The target was an HTH lysR-type domain-containing protein from Alphaproteobacteria.

Target sequence: MARENVNDLLAFLAVARERSFTRAAAKVGVSQSALSHTIRQLEAKLGIRLLTRTTRAVSPTEAGQRLLDSIGPHFDEIETLSWPPRAGRRNSVRWL

Starting minibinder: SLLEAADAFVDEFLDRLDDAEDFDELEDALDTAQSEGAELLEEIDISEEEEEELDRYYREADRLEPSEPEIARENYRELARAYRRVFRANA

In silico complex, binder last:
Amino acid sequence: MARENVNDLLAFLAVARERSFTRAAAKVGVSQSALSHTIRQLEAKLGIRLLTRTTRAVSPTEAGQRLLDSIGPHFDEIETLSWPPRAGRRNSVRWL
Amino acid sequence: SLLEAADAFVDEFLDRLDDAEDFDELEDALDTAQSEGAELLEEIDISEEEEEELDRYYREADRLEPSEPEIARENYRELARAYRRVFRANA
Repeated sequence: MARENVNDLLAFLAVARERSFTRAAAKVGVSQSALSHTIRQLEAKLGIRLLTRTTRAVSPTEAGQRLLDSIGPHFDEIETLSWPPRAGRRNSVRWL
Repeated sequence: SLLEAADAFVDEFLDRLDDAEDFDELEDALDTAQSEGAELLEEIDISEEEEEELDRYYREADRLEPSEPEIARENYRELARAYRRVFRANA
């Protein structure tokens, strides 16, 4: 999995958990447009829609929910291990 | 007033759609409008039928193809008009 794919997945997780582009953008510390674009690029790479918009909220699609269930717990664990905030250091495979 | 805020919201949504140069910018305008519209709906009560009408536009938006940005622009303009109609009836 490429590193931009990991950042794309983090963007998706933030929106799926917050159910709002505005709140997710604020939590991640990026603009709403950057977050929206990142997620759209992820969907294009996968060939599937991960989020659906409604009048009141943003929600995972069926595929998005499966992805969220699959990766959510692992990303919480990875974030606890100081994934990318540590001075730009890359997580090494030999760690695992 | 609440109505003036709602009309300004629709005007800004339409302006962003007119200014958008590609599908990415059109999607960005839609996501901005979704967030701002949801905030207005915390203060403007609309019927379940009106909410479902708006939701239908959002479901159609999820089906639009990046290769056809002008179809997206027109569909999002129709959503903007639906917002104006609904808010003017209720605000």

Every structure and binding outcome here came from computation rather than experiment.

With A38→L + L54→R + D55→E, predicted binding came out far weaker than for the starting design, which served as the template. Binder A38 had rested against target R56, while binder L54 touched target T55 and binder D55 hydrogen-bonded to its side chain and backbone. The mutant could not be placed reliably on the target. Larger side chains may have crowded this loop, but no single change could be blamed.

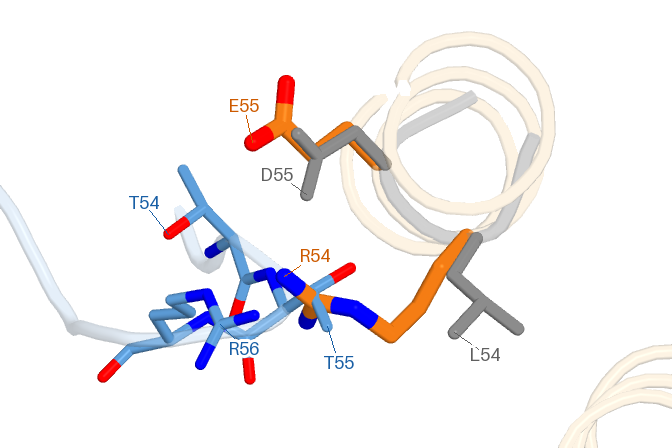
D55→E and L54→R laid onto the template's pose near target T54, T55 and R56, with old side chains gray, new ones orange and target residues blue. Here and below, any dashes link polar atoms that lie close in one sampled model; only those that persist from model to model count as bonds in the text.

The L41→Y mutant underperformed the template in modelled binding. Binder L41 had hydrogen-bonded to target R56 through its backbone. The tyrosine both bonded to that arginine and lay against it, and binder L30 gained contact with target R53, so the contacts did not explain the decline.

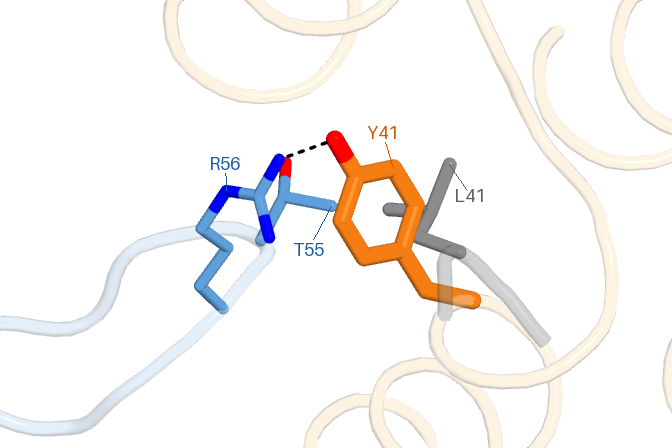
L41→Y beside target T55 and R56.

Y58→S was worth a look, because it severely impaired predicted binding. The tyrosine, on the binder's third helix, had stretched across target R53, T54 and T55. Serine made no lasting contact, and binder D62 also let go of target T52. The broad ring probably supplied a surface for this stretch of the target that a small side chain could not replace.

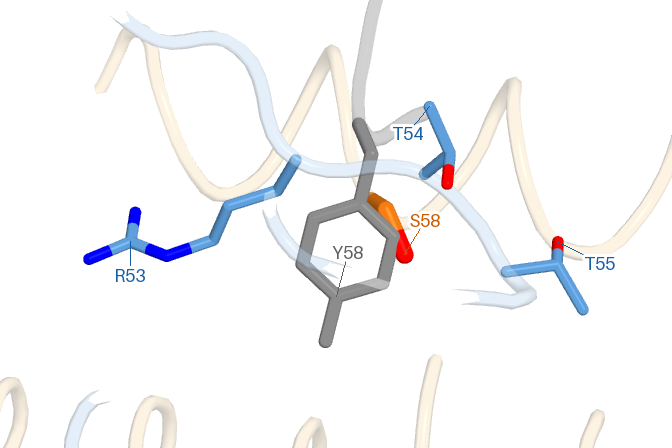
Y58→S beside target R53, T54 and T55.

In the Q34→K + E51→R + D62→Y mutant, the binder's computed hold on the target was far weaker. In the template, binder Q34 bonded to the backbone of target T54, binder E51 formed a salt bridge with target R56, and binder D62 bonded to target T52. No dependable bound arrangement emerged for the mutant. The combined shift toward positive charge may have suited this arginine-rich surface poorly, though the individual effects could not be separated.

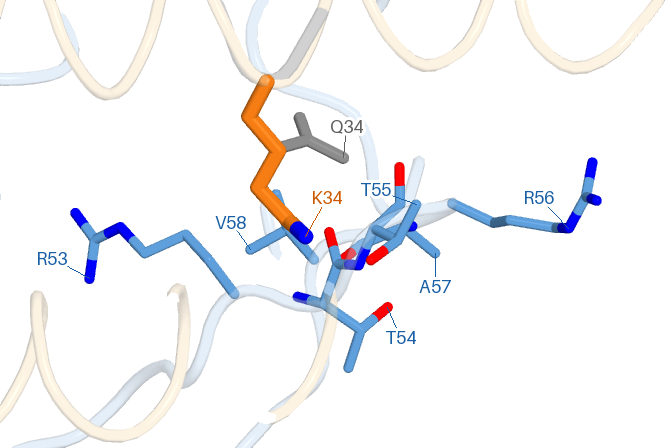
Q34→K laid onto the template's pose, with target R53 through V58.

With A38→G + L41→H + Y58→K, binding was predicted to be much weaker than for the template. Binder A38 and L41 had both met target R56, and the mutant's position was too uncertain to say what replaced those contacts. Losing the binder's Y58 ring was a plausible cause, given the serine result, but glycine could also have loosened the second helix.

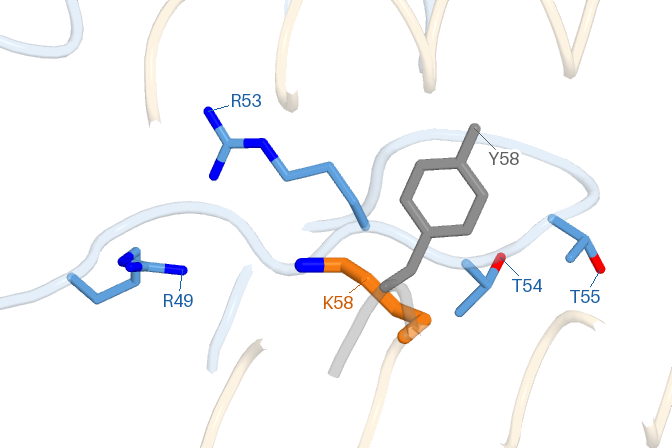
Y58→K with target R49, R53, T54 and T55.

The E27→D mutant paralleled the template in predicted binding. On the binder's second helix, glutamate had leaned on target R40. The shorter aspartate kept that contact and formed salt bridges with target R40 and R53, while binder L30 also reached R53. These additions brought no clear benefit, and the change was not kept.

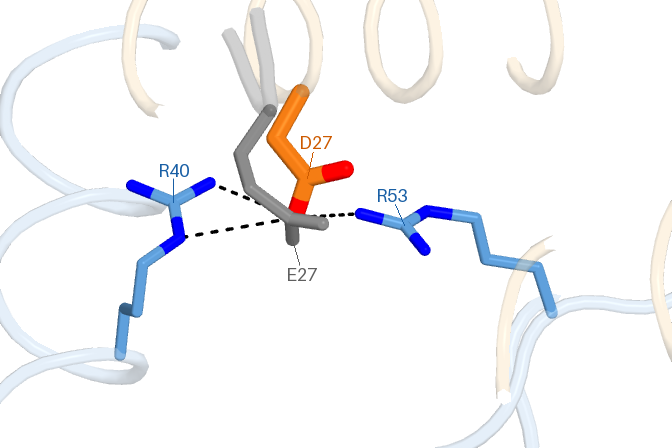
E27→D with target R40 and R53.

F23→D was notable for leaving modelled binding about where it was. The phenylalanine, early in the binder's second helix, had no consistent partner, whereas aspartate paired with target R40. An exposed salt bridge may barely repay the cost of drawing its charges away from water. The template kept F23.

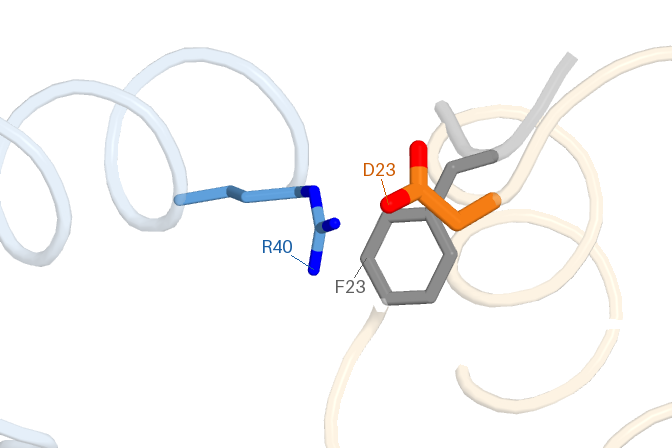
F23→D beside target R40.

In the L41→D mutant, the binder's predicted hold was essentially unchanged. A salt bridge to target R56 replaced the backbone hydrogen bond to that residue, and binder D28 gained a bond to target S33. This looked like an even trade of polar contacts, and L41 stayed.

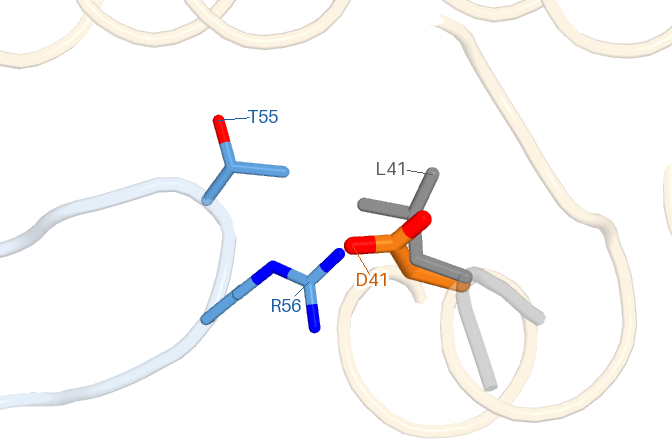
L41→D beside target T55 and R56.

With E51→R alone, computed binding came out stronger than for the template. The glutamate, on the binder's third helix, had touched target T55 and formed a salt bridge with target R56. Arginine hydrogen-bonded to T55 and lay against R56 despite their like charges. Binder L41 and D55 settled against target T55, and binder D62 gained a bond to the backbone of target R53.

Meanwhile, binder A38 and L41 lost their grip on target R56, and binder D55 lost a backbone bond to target T55. A closer overall fit around that threonine apparently outweighed the losses and the repulsion. This mutant became the template.

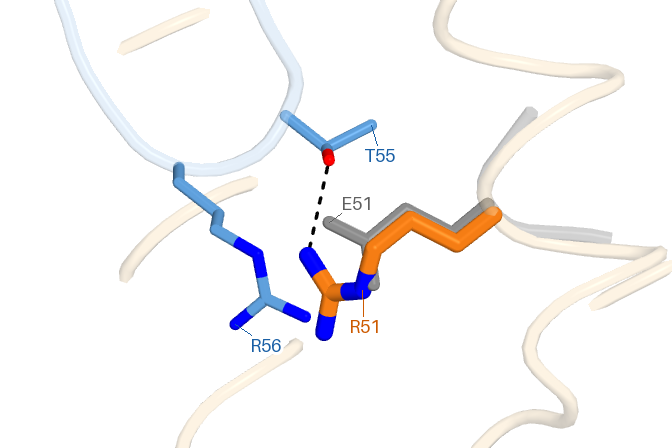
E51→R beside target T55 and R56.

The D24→Y mutant fell short of the new template in predicted binding. On the binder's second helix, aspartate had hydrogen-bonded to target H37 and formed a salt bridge with target R40. Tyrosine found no stable contact, suggesting that this spot on the target's helix preferred a compact acid to a bulky neutral ring.

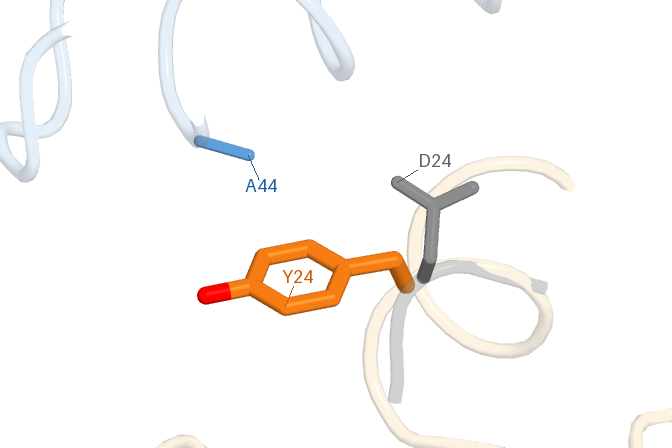
D24→Y near target A44, with the old binder laid onto the new pose.

D24→Y + Q34→N + D62→N merited attention, because it sharply reduced expected binding. Binder Y24 touched target R40 and A44 but lacked the aspartate's polar bonds. Binder N34 still bonded to the backbone of target T54 but no longer reached target A57. Binder N62 kept its hydrogen bonds while giving up a salt bridge to target R53. Each change removed something, so any could have contributed.

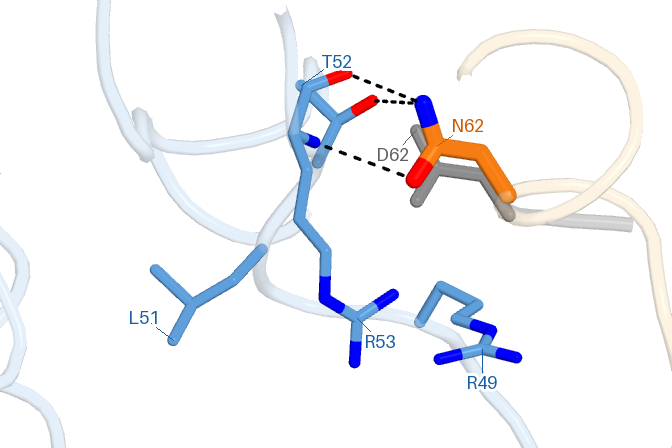
D62→N with target R49, L51, T52 and R53.

In the D19→E + D24→Y + Q34→N mutant, the modelled hold was far weaker than the template's. Position 19, on the binder's first helix, stayed out of the interface with either acid. Binder Y24 merely rested on target R40, binder N34 again missed target A57, and binder L64 lost a backbone bond to target R49. The contacts pointed toward positions 24 and 34 without separating them.

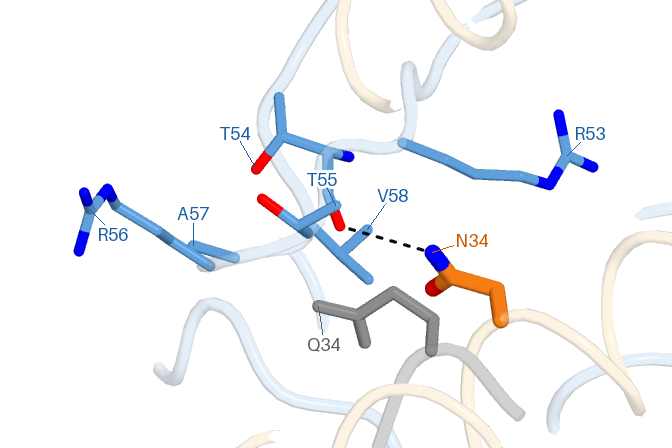
Q34→N in the combined mutant, with target R53 through V58.

With Q34→N alone, predicted binding came out far weaker than for the template. Asparagine carries the same amide as glutamine on a side chain one carbon shorter. From the binder's second helix it still touched target R53 and bonded to the backbone of target T54, but contact with target A57 disappeared. So did the bonds from binder D62 to the target R53 backbone and from binder L64 to target R49. Glutamine's reach probably let the neighboring contacts form together, and it was retained.

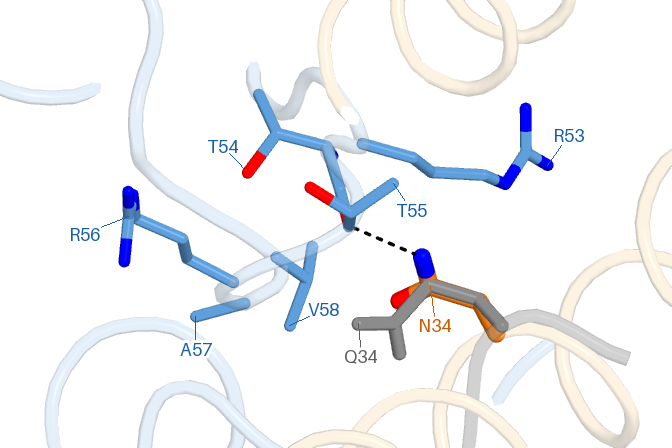
Q34→N alone, with target R53 through V58.

The D28→G + D31→N + A38→S mutant outperformed the template in computed binding. All three changes lay on the binder's second helix. Glycine largely gave up the contacts of binder D28 with target Q32 and S33, while serine, like alanine before it, only grazed target T55 and R56. Binder N31 stayed against target F21 and bonded to target S36, but met target R53 with a hydrogen bond in place of a salt bridge.

Elsewhere, binder E27 gained a bond to target S36 and binder P66 reached target R40, although binder L64 lost its bond to target R49. Shedding bulk and charge may have let the helix seat more comfortably. All three changes were carried into the template.

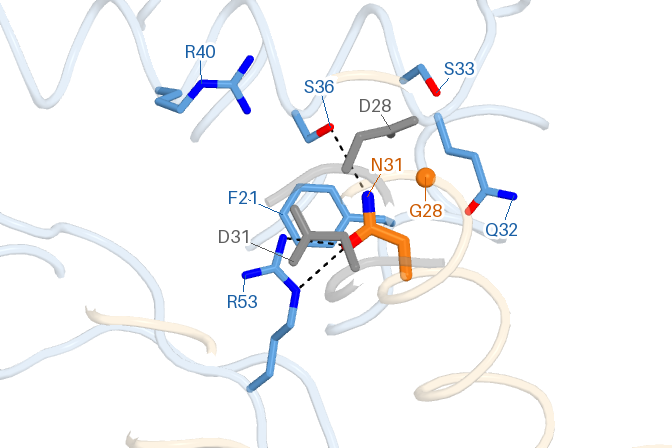
D31→N and D28→G with target F21, Q32, S33, S36, R40 and R53.

D24→Y + S35→D + E68→Q was worth examining, because it impaired predicted binding relative to this template. Binder D35 formed hydrogen bonds with target S20 and T22, which serine had only brushed, and the binder's loop position 68 remained unengaged. Binder Y24 touched target H37 and R40 without the aspartate's bonds, and binder P66 left R40. Losing D24 probably outweighed any gain at position 35.

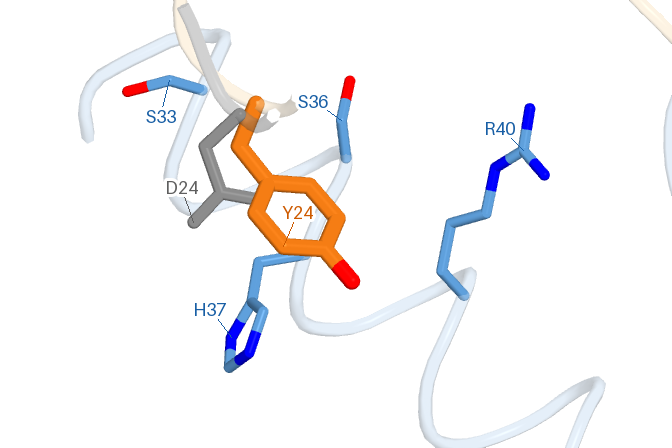
D24→Y with target S33, S36, H37 and R40.

When E27→D was made on the current template, the binder's expected hold was far weaker. Aspartate preserved the salt bridges to target R40 and R53 but lost all contact with target S36. Binder P66 also slipped off target R40, while binder Q34 picked up target V58. The same change had been neutral earlier, when binder E27 had no bond to target S36, so glutamate's length seemed to matter once that bond existed.

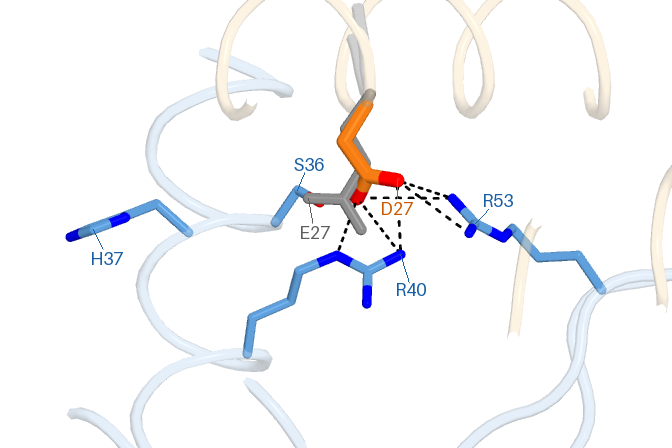
E27→D with target S36, H37, R40 and R53.

With S38→A, modelled binding came out about equal to the template's. Either residue only skimmed target T55 and R56, and serine stayed. This reversal suggested that the earlier gain came from D28→G, D31→N or the pair.

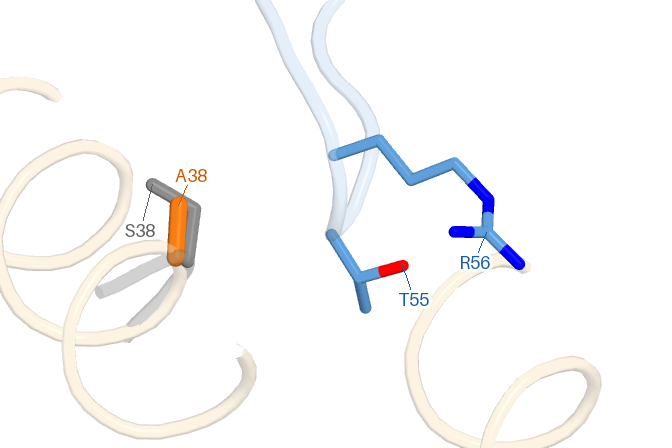
S38→A beside target T55 and R56.

The N31→L + S38→A + L54→A mutant greatly underperformed the template in predicted binding. Binder L31 touched target F21 and Q32 but could not reproduce the amide's bonds to target S36 and R53. Binder A38 met target R56, while binder A54 scarcely reached target T55. Binder D24 also parted from target H37, and binder F23 from target R40. Since S38→A alone had been neutral, the likelier causes were lost polarity at position 31, lost bulk at position 54, or both.

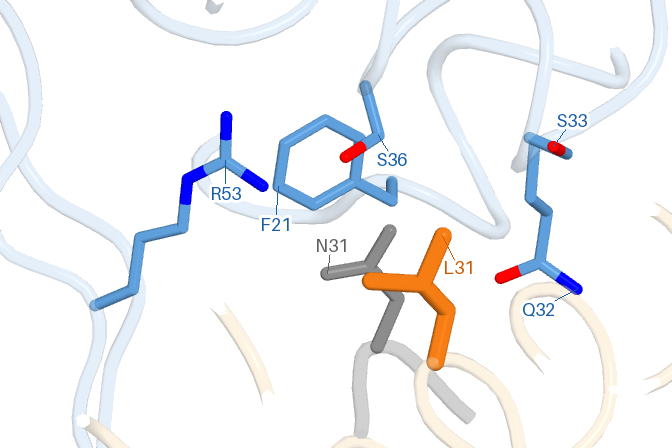
N31→L with target F21, Q32, S33, S36 and R53.

The best design overall carried D28→G + D31→N + A38→S + E51→R. It was predicted to bind far better than the starting design, with a confidently modelled interface.

Final sequence: SLLEAADAFVDEFLDRLDDAEDFDELEGALNTAQSEGSELLEEIDISEEEREELDRYYREADRLEPSEPEIARENYRELARAYRRVFRANA

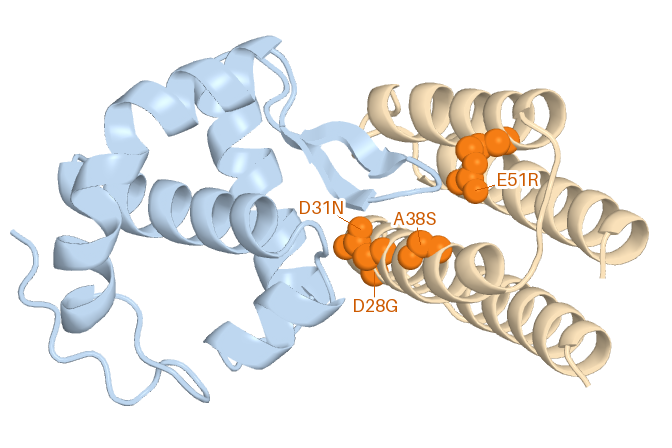
The whole final complex, with the target pale blue, the binder pale orange and side chains that differ from the start as orange spheres.

The predictions favored a binder that engaged two neighboring parts of this target. Against the target helix bearing S36, H37 and R40, they favored a compact acid at binder position 24 and, in the final arrangement, the longer glutamate at 27. Glycine at 28 and asparagine at 31 did well together, with the amide linking target S36 and R53.

Along the target stretch from T52 to A57, the predictions favored glutamine's full reach at binder position 34, a tyrosine ring at 58 and arginine over glutamate at 51. Binder L41, L54 and D55 surrounded target T55, and binder D62 held target T52 and R53, although positions 54, 55 and 62 were never changed alone. Binder position 38 accepted either alanine or serine.

The changes to avoid, by these predictions, were tyrosine at binder position 24 or 41 and shorter side chains at 34, 58 or, once it reached target S36, 27. Despite the target's many arginines, extra salt bridges brought no clear computed gain. Side chains of suitable length, able to fit closely and make hydrogen bonds, appeared to matter more.